Changing an antibody Fv against UPF0250 protein GCM10007876_29280

Our target is UPF0250 protein GCM10007876_29280 from Oceanospirillaceae, whose residues carry no prefix: MQNQEPPKIEFPCPGYPIKVLGENAHDFQDFVIETLRGLMPEDDIDLLGMRSAPSRNGRFLSITVKIVAQSEGHLSTIHETFMSSSRVRMVL

Our starting Fv has heavy (H:) and light (L:) chains, each numbered sequentially: VH: QVQLQQSGAELVRPGTSVKISCKASGYTYKNSNVGWVKQRPGHGLEWIGDIDNYFGTTNYNEKFKGKATLTADTSSSTAYMQLSSLTSEDSAVYFCATTYSRKAYWGQGTTLTVSS VL: DIQMTQSSSSFSVSLGDRTTITCKASEDIGSGLAWFQQKPGNAPRLLISGASNLQTGVPSRFSGSGSGKDYTLSITSLQTEDVATYYCQQNIKEQPTFGGGTKLEIK

The two are predicted to dock like this:
Amino acid sequence: MQNQEPPKIEFPCPGYPIKVLGENAHDFQDFVIETLRGLMPEDDIDLLGMRSAPSRNGRFLSITVKIVAQSEGHLSTIHETFMSSSRVRMVL
Amino acid sequence: QVQLQQSGAELVRPGTSVKISCKASGYTYKNSNVGWVKQRPGHGLEWIGDIDNYFGTTNYNEKFKGKATLTADTSSSTAYMQLSSLTSEDSAVYFCATTYSRKAYWGQGTTLTVSS
Amino acid sequence: DIQMTQSSSSFSVSLGDRTTITCKASEDIGSGLAWFQQKPGNAPRLLISGASNLQTGVPSRFSGSGSGKDYTLSITSLQTEDVATYYCQQNIKEQPTFGGGTKLEIK
């Protein structure tokens, strides 16, 4: 099957999903929240819709959160900021 | 003007199945989760599960595994919950809900009555 | 999984008074706490997310506080339209869980 390029994202994009995977510590969700607070206004973070899920063996924690993405550059900054932390394994 | 519109009330017999729909409008459906909540008369709210339309994953409350099956059709912006092997314990109001842009939106509720 | 406990199932409160509703989590949920209001025959209404973030359109007499395991919803100057059942919810673990609800009644 030929994959069609995904539709271009119109910015600002409300409800943009971010998934952050890292070591499962009791404060990892708060770390993700505080990192986002440094990158966007509080109103742009959907805290109600935030979900966490441990890996099968419990070693890792995946945090899924929806945000208002302002631009491709904003998304790049978010990814780079999370990936600069040794606590973060992957950002999707 | 985000809206969630649920299918109508159901009166069914024990041992049958039912499929409740939740049609969304007014937002980017693919970027949302749709969650399902059970409320029995005189009881509180109970989370059944959710479906993440972007990542394609479902999550279930352990109590509802085997009872509820969540699906979605992103082309019609409609989420579904099938409840199987119905008993009187399944009589309740069922809500779909989503969060989008920091706000929560709820369907109007679907009353299910399981009666012999 | 995480149990959310609301110790009072109902309160009788006078108009104009301050009221607090409490919610205790079985483990640390940080900022992963929401408060909902539900009136009979209606869907729940989100009041507060992230433990303390008041939703747009919710009167400023509502506020939320707490962290760790202990959370409160405060209503100052209680009004007749505040008669409802109030639920806390955590959403930091793989499945959200609700408290049992606290019904406010006017005396």
């Amino acid at each position: 099957m030929q994959n069609q390029e995904p539709p271009k994202i119109e910015f600002p994009c409300p409800g943009y999903p971010i998934k952050v995977l890292g070591e499962n510590a009791h404060d990892f969700q708060d770390f993700v929240i505080e990192t986002l607070r440094g990158l966007m206004p509080e109103d742009d973070i959907d805290l109600l819709g935030m979900r966490s899920a441990p890996s099968r063996n419990g070693r890792f924690l995946s945090i899924t959160v929806k945000i208002v993405a302002q631009s491709e550059g904003h998304l790049s900054t978010i990814h780079e900021t999370f990936m600069s932390s040794s606590r973060v394994r992957m950002v999707l | 003007q985000v809206q969630l519109q649920q299918s109508g009330a159901e009166l069914v017999r024990p041992g049958t199945s039912v499929k409740i729909s939740c049609k969304a409008s007014g937002y980017t459906y693919k970027n949302s989760n749709v969650g399902w909540v059970k409320q029995r008369p005189g009881h509180g709210l109970e989370w059944i599960g959710d479906i993440d339309n972007y990542f394609g994953t479902t999550n279930y409350n352990e109590k509802f595994k085997g009872k509820a099956t969540l699906t979605a059709d992103t082309s019609s912006s409609t989420a579904y919950m099938q409840l199987s092997s119905l008993t009187s314990e399944d009589s309740a109001v069922y809500f779909c809900a989503t969060t989008y842009s920091r706000k929560a939106y709820w369907g109007q509720g679907t009353t299910l009555t399981v009666s012999s | 999984d995480i149990q959310m406990t609301q110790s009072s199932s109902s309160f009788s409160v006078s108009l104009g008074d301050r009221t607090t509703i409490t919610c205790k989590a079985s483990e640390d949920i940080g900022s992963g706490l929401a408060w909902f209001q539900q009136k009979p025959g209606n869907a729940p209404r989100l009041l507060i997310s992230g433990a303390s973030n008041l939703q747009t359109g919710v009167p400023s007499r509502f506020s939320g506080s707490g962290s760790g395991k202990d959370y409160t919803l405060s209503i100052t100057s209680l009004q007749t339209e505040d008669v409802a059942t109030y639920y806390c919810q955590q959403n930091i673990k793989e499945q959200p869980t609700f408290g049992g609800g606290t019904k406010l009644e006017i005396k």

Every structure and every shift in binding here is computed, not measured.

1. We begin with H:F55->Y and L:I92->V. In the starting design, H:F55 rests on P17, K19 and T64, while L:I92 touches Q29 and hydrogen-bonds to S52 through its backbone. Per the model, the pair probably lowers affinity. No reliable pose emerges, so either the added hydroxyl or the shorter side chain could be responsible. Our template, the best design so far, remains the starting Fv.

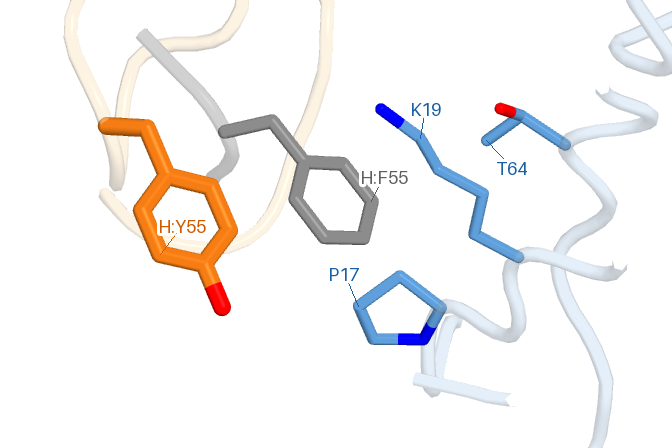
H:F55->Y is overlaid on the template's pose beside P17, K19 and T64, with the old side chain gray, the new one orange and target residues blue. Only one of the repeated predictions is pictured each time, with dashes for its possible hydrogen bonds; the description keeps to bonds found in a majority of the models.

2. Next, L:K93->M replaces a lysine that only grazes S52. Predicted binding is impaired, and the lysine stays. The model cannot place this variant with confidence, though losing a positive charge may matter against a target with acidic patches.

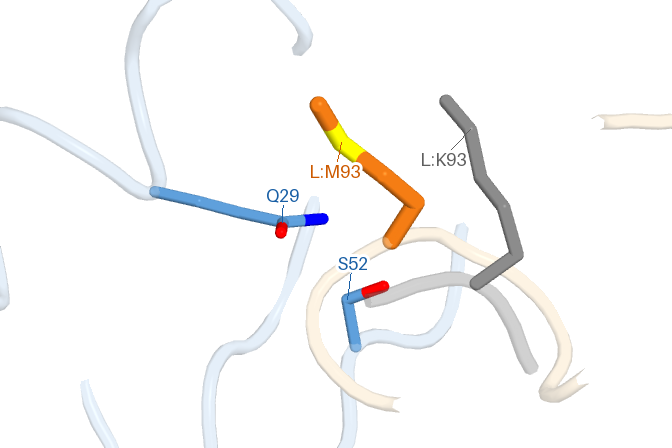
L:K93->M is shown with the target's Q29 and S52.

3. Now we combine H:F55->L with H:R102->Q, replacing the ring on P17, K19 and T64 and an arginine salt-bridged to D43. In the prediction, the pair seems unfavorable to binding, and we keep neither. Without a dependable structure, we cannot separate the lost ring from the lost charge.

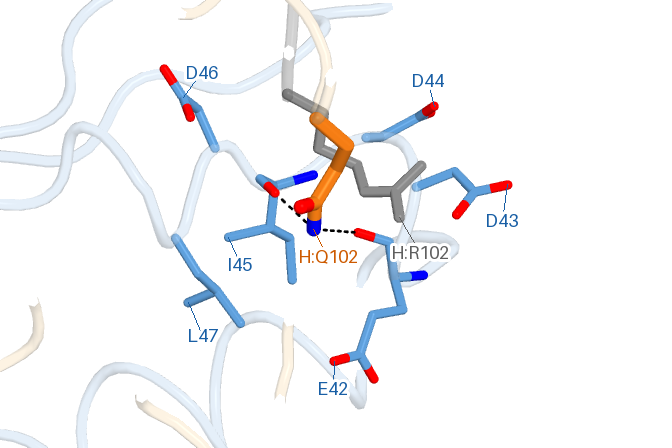
H:R102->Q is shown with target residues E42 through L47.

4. L:G32->D puts a carboxylate where glycine just brushes Q29. Against the template, predicted binding is weaker, so glycine remains. The pose is uncertain, but a side chain here may crowd the interface or strain the loop.

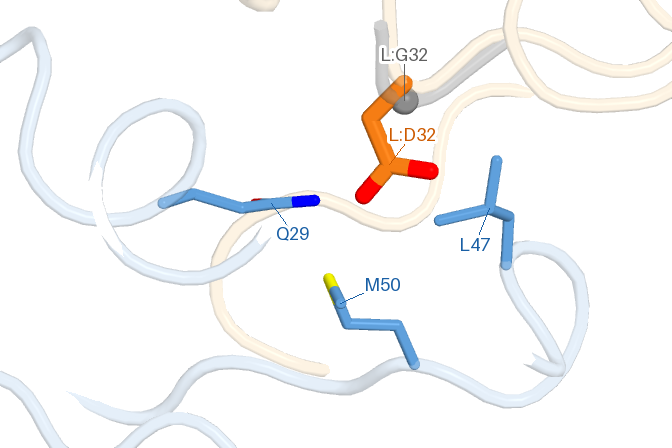
L:G32->D is overlaid on the template's pose near Q29, L47 and M50.

5. H:R102->Q returns, this time with L:E94->T. The arginine pairs with D43, and the glutamate bonds to S52 backbone to backbone. For this variant, predicted binding strength grows, and it becomes the template. H:Q102 lies along D43, D44 and I45 and hydrogen-bonds to the D44 backbone, while the L:T94 backbone still bonds to S52. The D43 salt bridge thus looks dispensable, although either change could supply the gain.

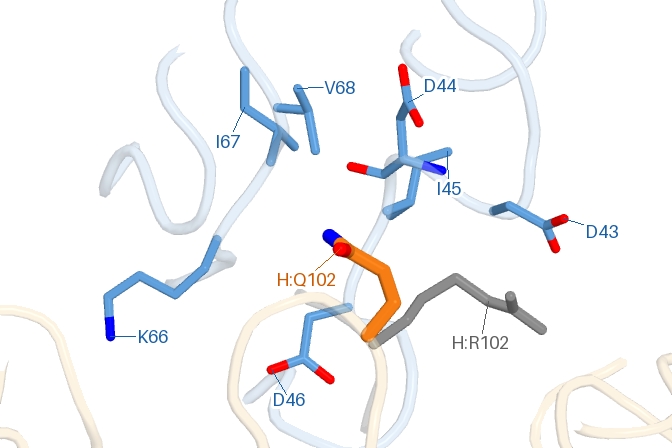
H:R102->Q is shown with target residues including D43, D44 and I45.

6. H:K30->T alters a CDR-H1 residue with no lasting target contact. Per the model, it probably leaves affinity about the same, and we do not carry it forward. Neighboring H:N31 picks up G15, but threonine makes no stable contact either, which may explain the indifference.

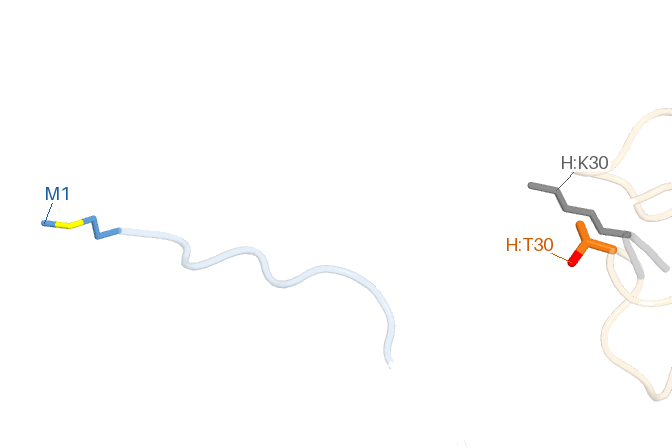
H:K30->T is shown with the target's M1.

7. Take H:Q102->S together with L:N91->T. The glutamine lies along D43 to I45; the asparagine touches L48 and bonds to the backbones of L47 and L48. Predicted binding is improved, and both changes enter the template. H:S102 hydrogen-bonds to the backbones of D43 and I45, while L:T91 keeps the L47 bond and the L48 packing. Small hydroxyl side chains may suit this exposed backbone, but we cannot credit either alone.

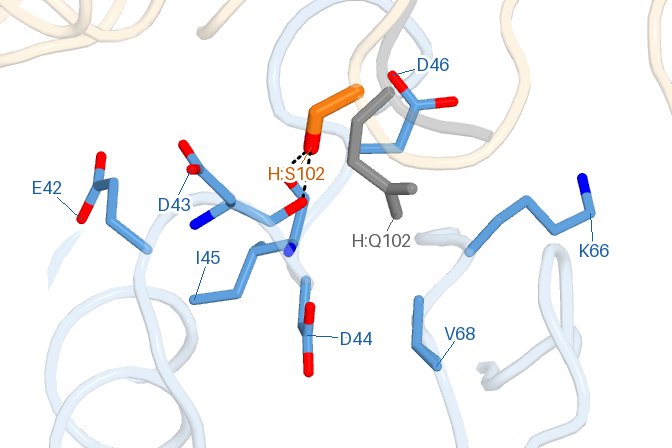
H:Q102->S is shown with target residues including D43 and I45.

8. Here H:K30->T accompanies L:I92->F. The lysine has no regular partner, while the isoleucine meets Q29 and I33 and bonds to Q29 through its backbone. In the model, the pair appears unfavorable to binding and is dropped. H:T30 stays unengaged, and L:F92 retains only the Q29 packing. Since H:K30->T was neutral earlier, the likelier cause is a ring too bulky for this spot on the target's helix.

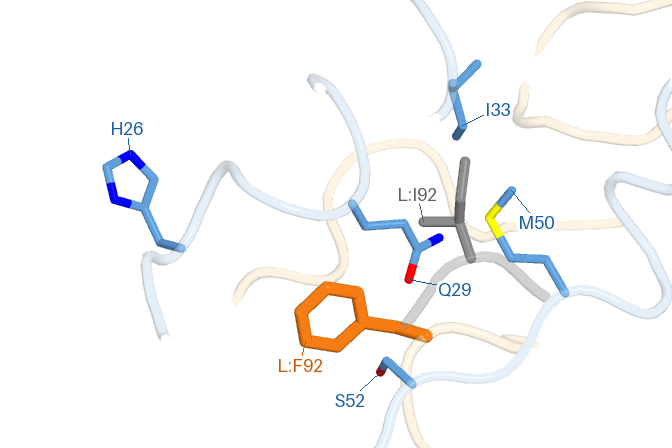
L:I92->F is shown with the target's H26, Q29, I33, M50 and S52.

9. In CDR-H3 we try H:S101->K and H:S102->Q. The first serine skims P14 and D43, and the second bonds to the backbones of D43 and I45. Compared with the template, modelled binding is weaker, so both serines stay. The pose moves: H:K101 meets D43, H:Q102 meets L47, and heavy-chain contacts with P17 and I18 are lost. The longer side chains may push the antibody out of register.

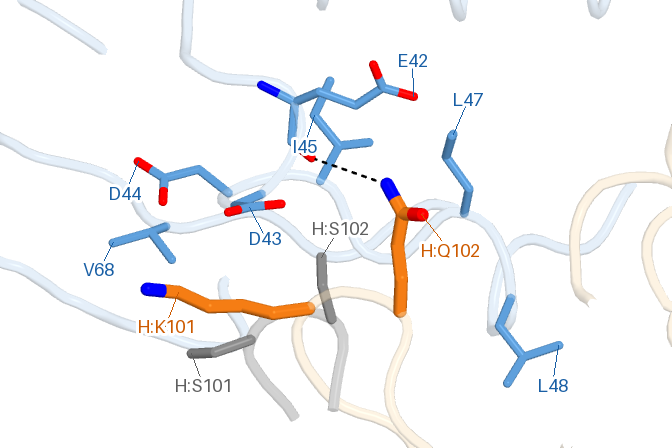
H:S101->K and H:S102->Q are shown with target residues including D43, I45 and L47.

10. Now H:S101->K comes with L:P96->L. The serine lightly touches P14 and D43, and the proline sits against R51. Predicted binding strength shrinks sharply, and the template stands. With no trustworthy pose, contacts cannot explain the loss or assign it to one change.

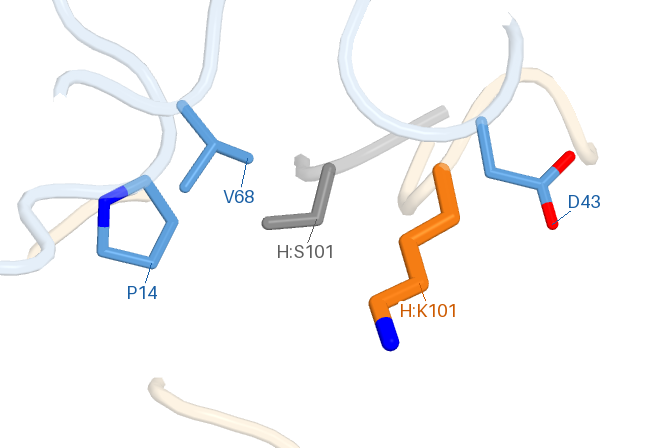
H:S101->K is shown with the target's P14, D43 and V68.

11. L:G32->Q revisits the glycine, which has no persistent contact in this template. Per the model, it probably lowers affinity, so we keep glycine. Glutamine reaches L47, but L:F36 leaves L48 and L:I92 loses its packing on Q29. With aspartate also disfavored, the trouble may be added bulk, whatever its charge.

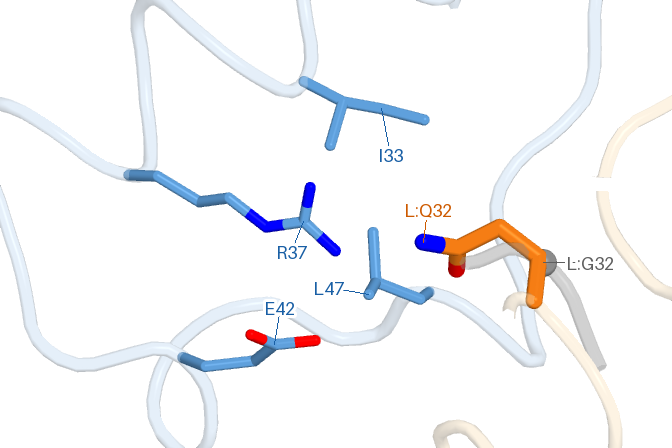
L:G32->Q is shown with the target's I33, R37, E42 and L47.

12. We next see L:P96->L alone, replacing the proline against R51. Predicted binding is roughly preserved, and the template is unchanged. Leucine hardly reaches R51, and L:T91 loses its bond to L47. New hydrogen bonds from H:N31 to K66 and from L:T94 to S52 may compensate.

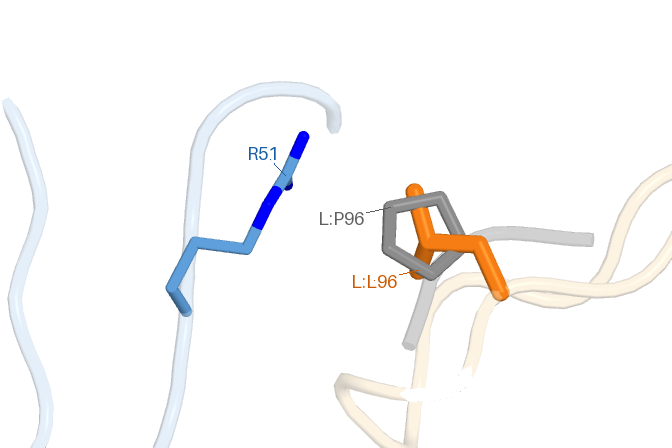
L:P96->L is shown with the target's R51.

13. H:D50->T and H:D52->N neutralize CDR-H2 aspartates that form salt bridges with R51 and K66, respectively. In the prediction, the pair seems highly unfavorable to binding, and both aspartates stay. The model settles on no clear pose. Charge pairing with these basic strand residues probably anchors the antibody, though neither aspartate is tested alone.

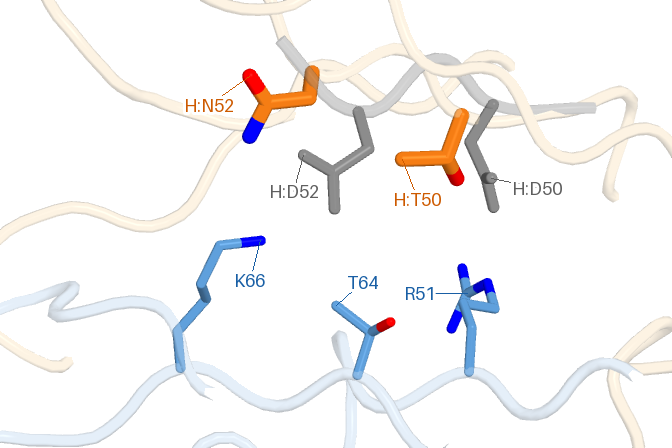
H:D50->T and H:D52->N are overlaid on the template's pose beside R51, T64 and K66.

14. H:F55->L now appears by itself, where the ring covers P17, I18, K19 and T64. Against the template, computed binding is far weaker, so phenylalanine remains. Leucine holds no stable contact, and H:S102 and L:T91 lose their bonds to D43 and L47. This strand surface apparently needs the reach and flat face of a ring, which a branched aliphatic chain cannot offer.

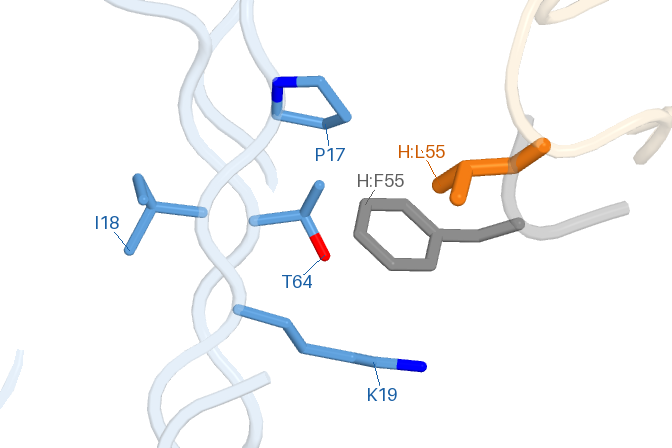
H:F55->L is shown with the target's P17, I18, K19 and T64.

15. H:T99->S removes a methyl group from a residue that hydrogen-bonds to D46 and touches L48. Predicted binding strength grows, and this becomes the template. Serine keeps those interactions and adds a bond to the G49 backbone. Elsewhere, L:I92 trades packing on Q29 for L47 and M50, and L:K93 forms a salt bridge with D30. The smaller residue plausibly lets the target settle closer.

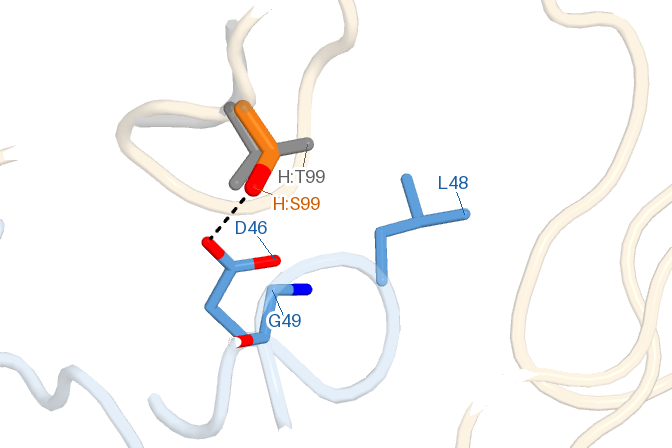
H:T99->S is shown with the target's D46, L48 and G49.

16. We pair H:K30->T, at the unengaged lysine, with H:S102->Q, at the serine bonded to the backbones of D43 and I45. Per the model, this probably lowers affinity, and neither is kept. H:T30 finds no steady partner, and H:Q102 exchanges those bonds for packing on D46. The lost backbone bonds are the likelier cost.

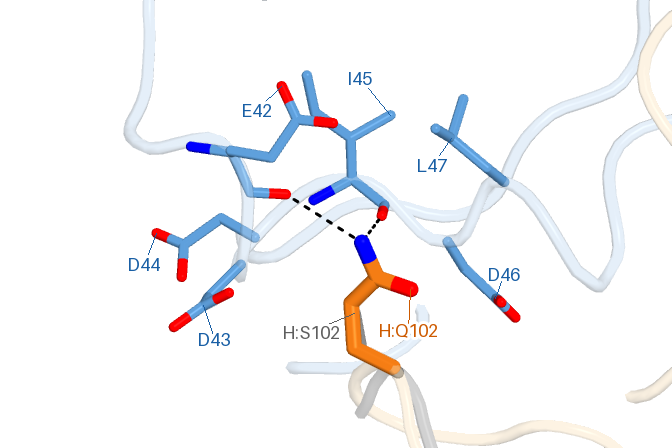
H:S102->Q is shown with target residues E42 through L47.

17. H:K30->T now joins L:P96->L, changing the free lysine and the proline on R51. Predicted binding is severely impaired, so the template holds. H:T30 remains free and leucine still meets R51, but the antibody shifts, and H:N31, H:D50 and H:F55 lose packing on P17, R51 and I18, respectively. Each change was neutral alone in an earlier template, so that tolerance seems to depend on context.

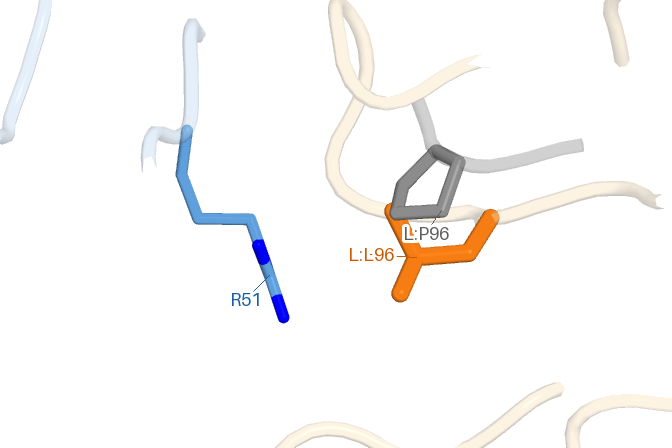
L:P96->L is shown beside R51 of the target.

18. H:S102->Q and L:P96->L replace the serine bonded to D43 and I45 and the proline against R51. In the model, they appear strongly unfavorable to binding, and we keep neither. Glutamine lies along D43 to D46 without serine's backbone bonds. Leucine retains R51, but L:T91 loses its L47 bond and L:I92 leaves I33. Disturbing CDR-H3 and CDR-L3 together may explain the size of the loss.

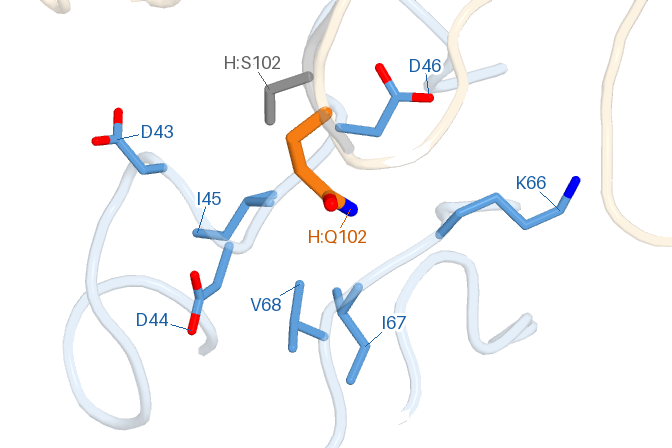
H:S102->Q is shown with target residues including D43 through D46.

The best design overall is variant 15, which differs from the start by H:T99->S, H:R102->S, L:N91->T and L:E94->T. It is predicted to bind far better than the start, with moderate confidence in the modelled interface: VH: QVQLQQSGAELVRPGTSVKISCKASGYTYKNSNVGWVKQRPGHGLEWIGDIDNYFGTTNYNEKFKGKATLTADTSSSTAYMQLSSLTSEDSAVYFCATSYSSKAYWGQGTTLTVSS VL: DIQMTQSSSSFSVSLGDRTTITCKASEDIGSGLAWFQQKPGNAPRLLISGASNLQTGVPSRFSGSGSGKDYTLSITSLQTEDVATYYCQQTIKTQPTFGGGTKLEIK

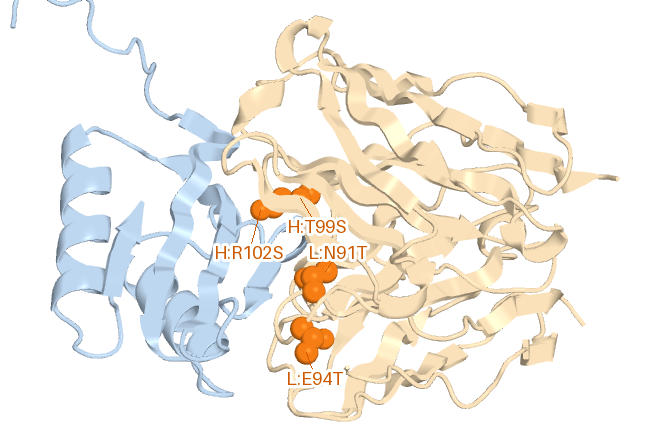
The final complex is shown with the target pale blue, the binder pale orange and side chains that differ from the start as orange spheres.

So what does this target want? On its strands, the predictions favor phenylalanine at H:55 over P17, I18, K19 and T64, and aspartates at H:50 and H:52 facing R51 and K66. H:Y54 and H:Y100 add aromatic packing on P17 and P14, though no variant tests them.

Along D43 to G49, the predictions favor small hydroxyl side chains that can reach the target's backbone: serine at H:99, the only gain seen in isolation, along with serine at H:102 and threonine at L:91. Near the helix, they favor isoleucine at L:92 against I33, L47 and M50, and lysine at L:93 opposite D30.

They argue against leucine at H:55, neutralizing the aspartate pair, adding bulk at L:G32 or L:I92, and lengthening the serines at H:101 and H:102, although some of that evidence comes only from paired changes. Proline is the safer choice at L:96, where leucine is predicted to be tolerated alone but very costly in every combination tried.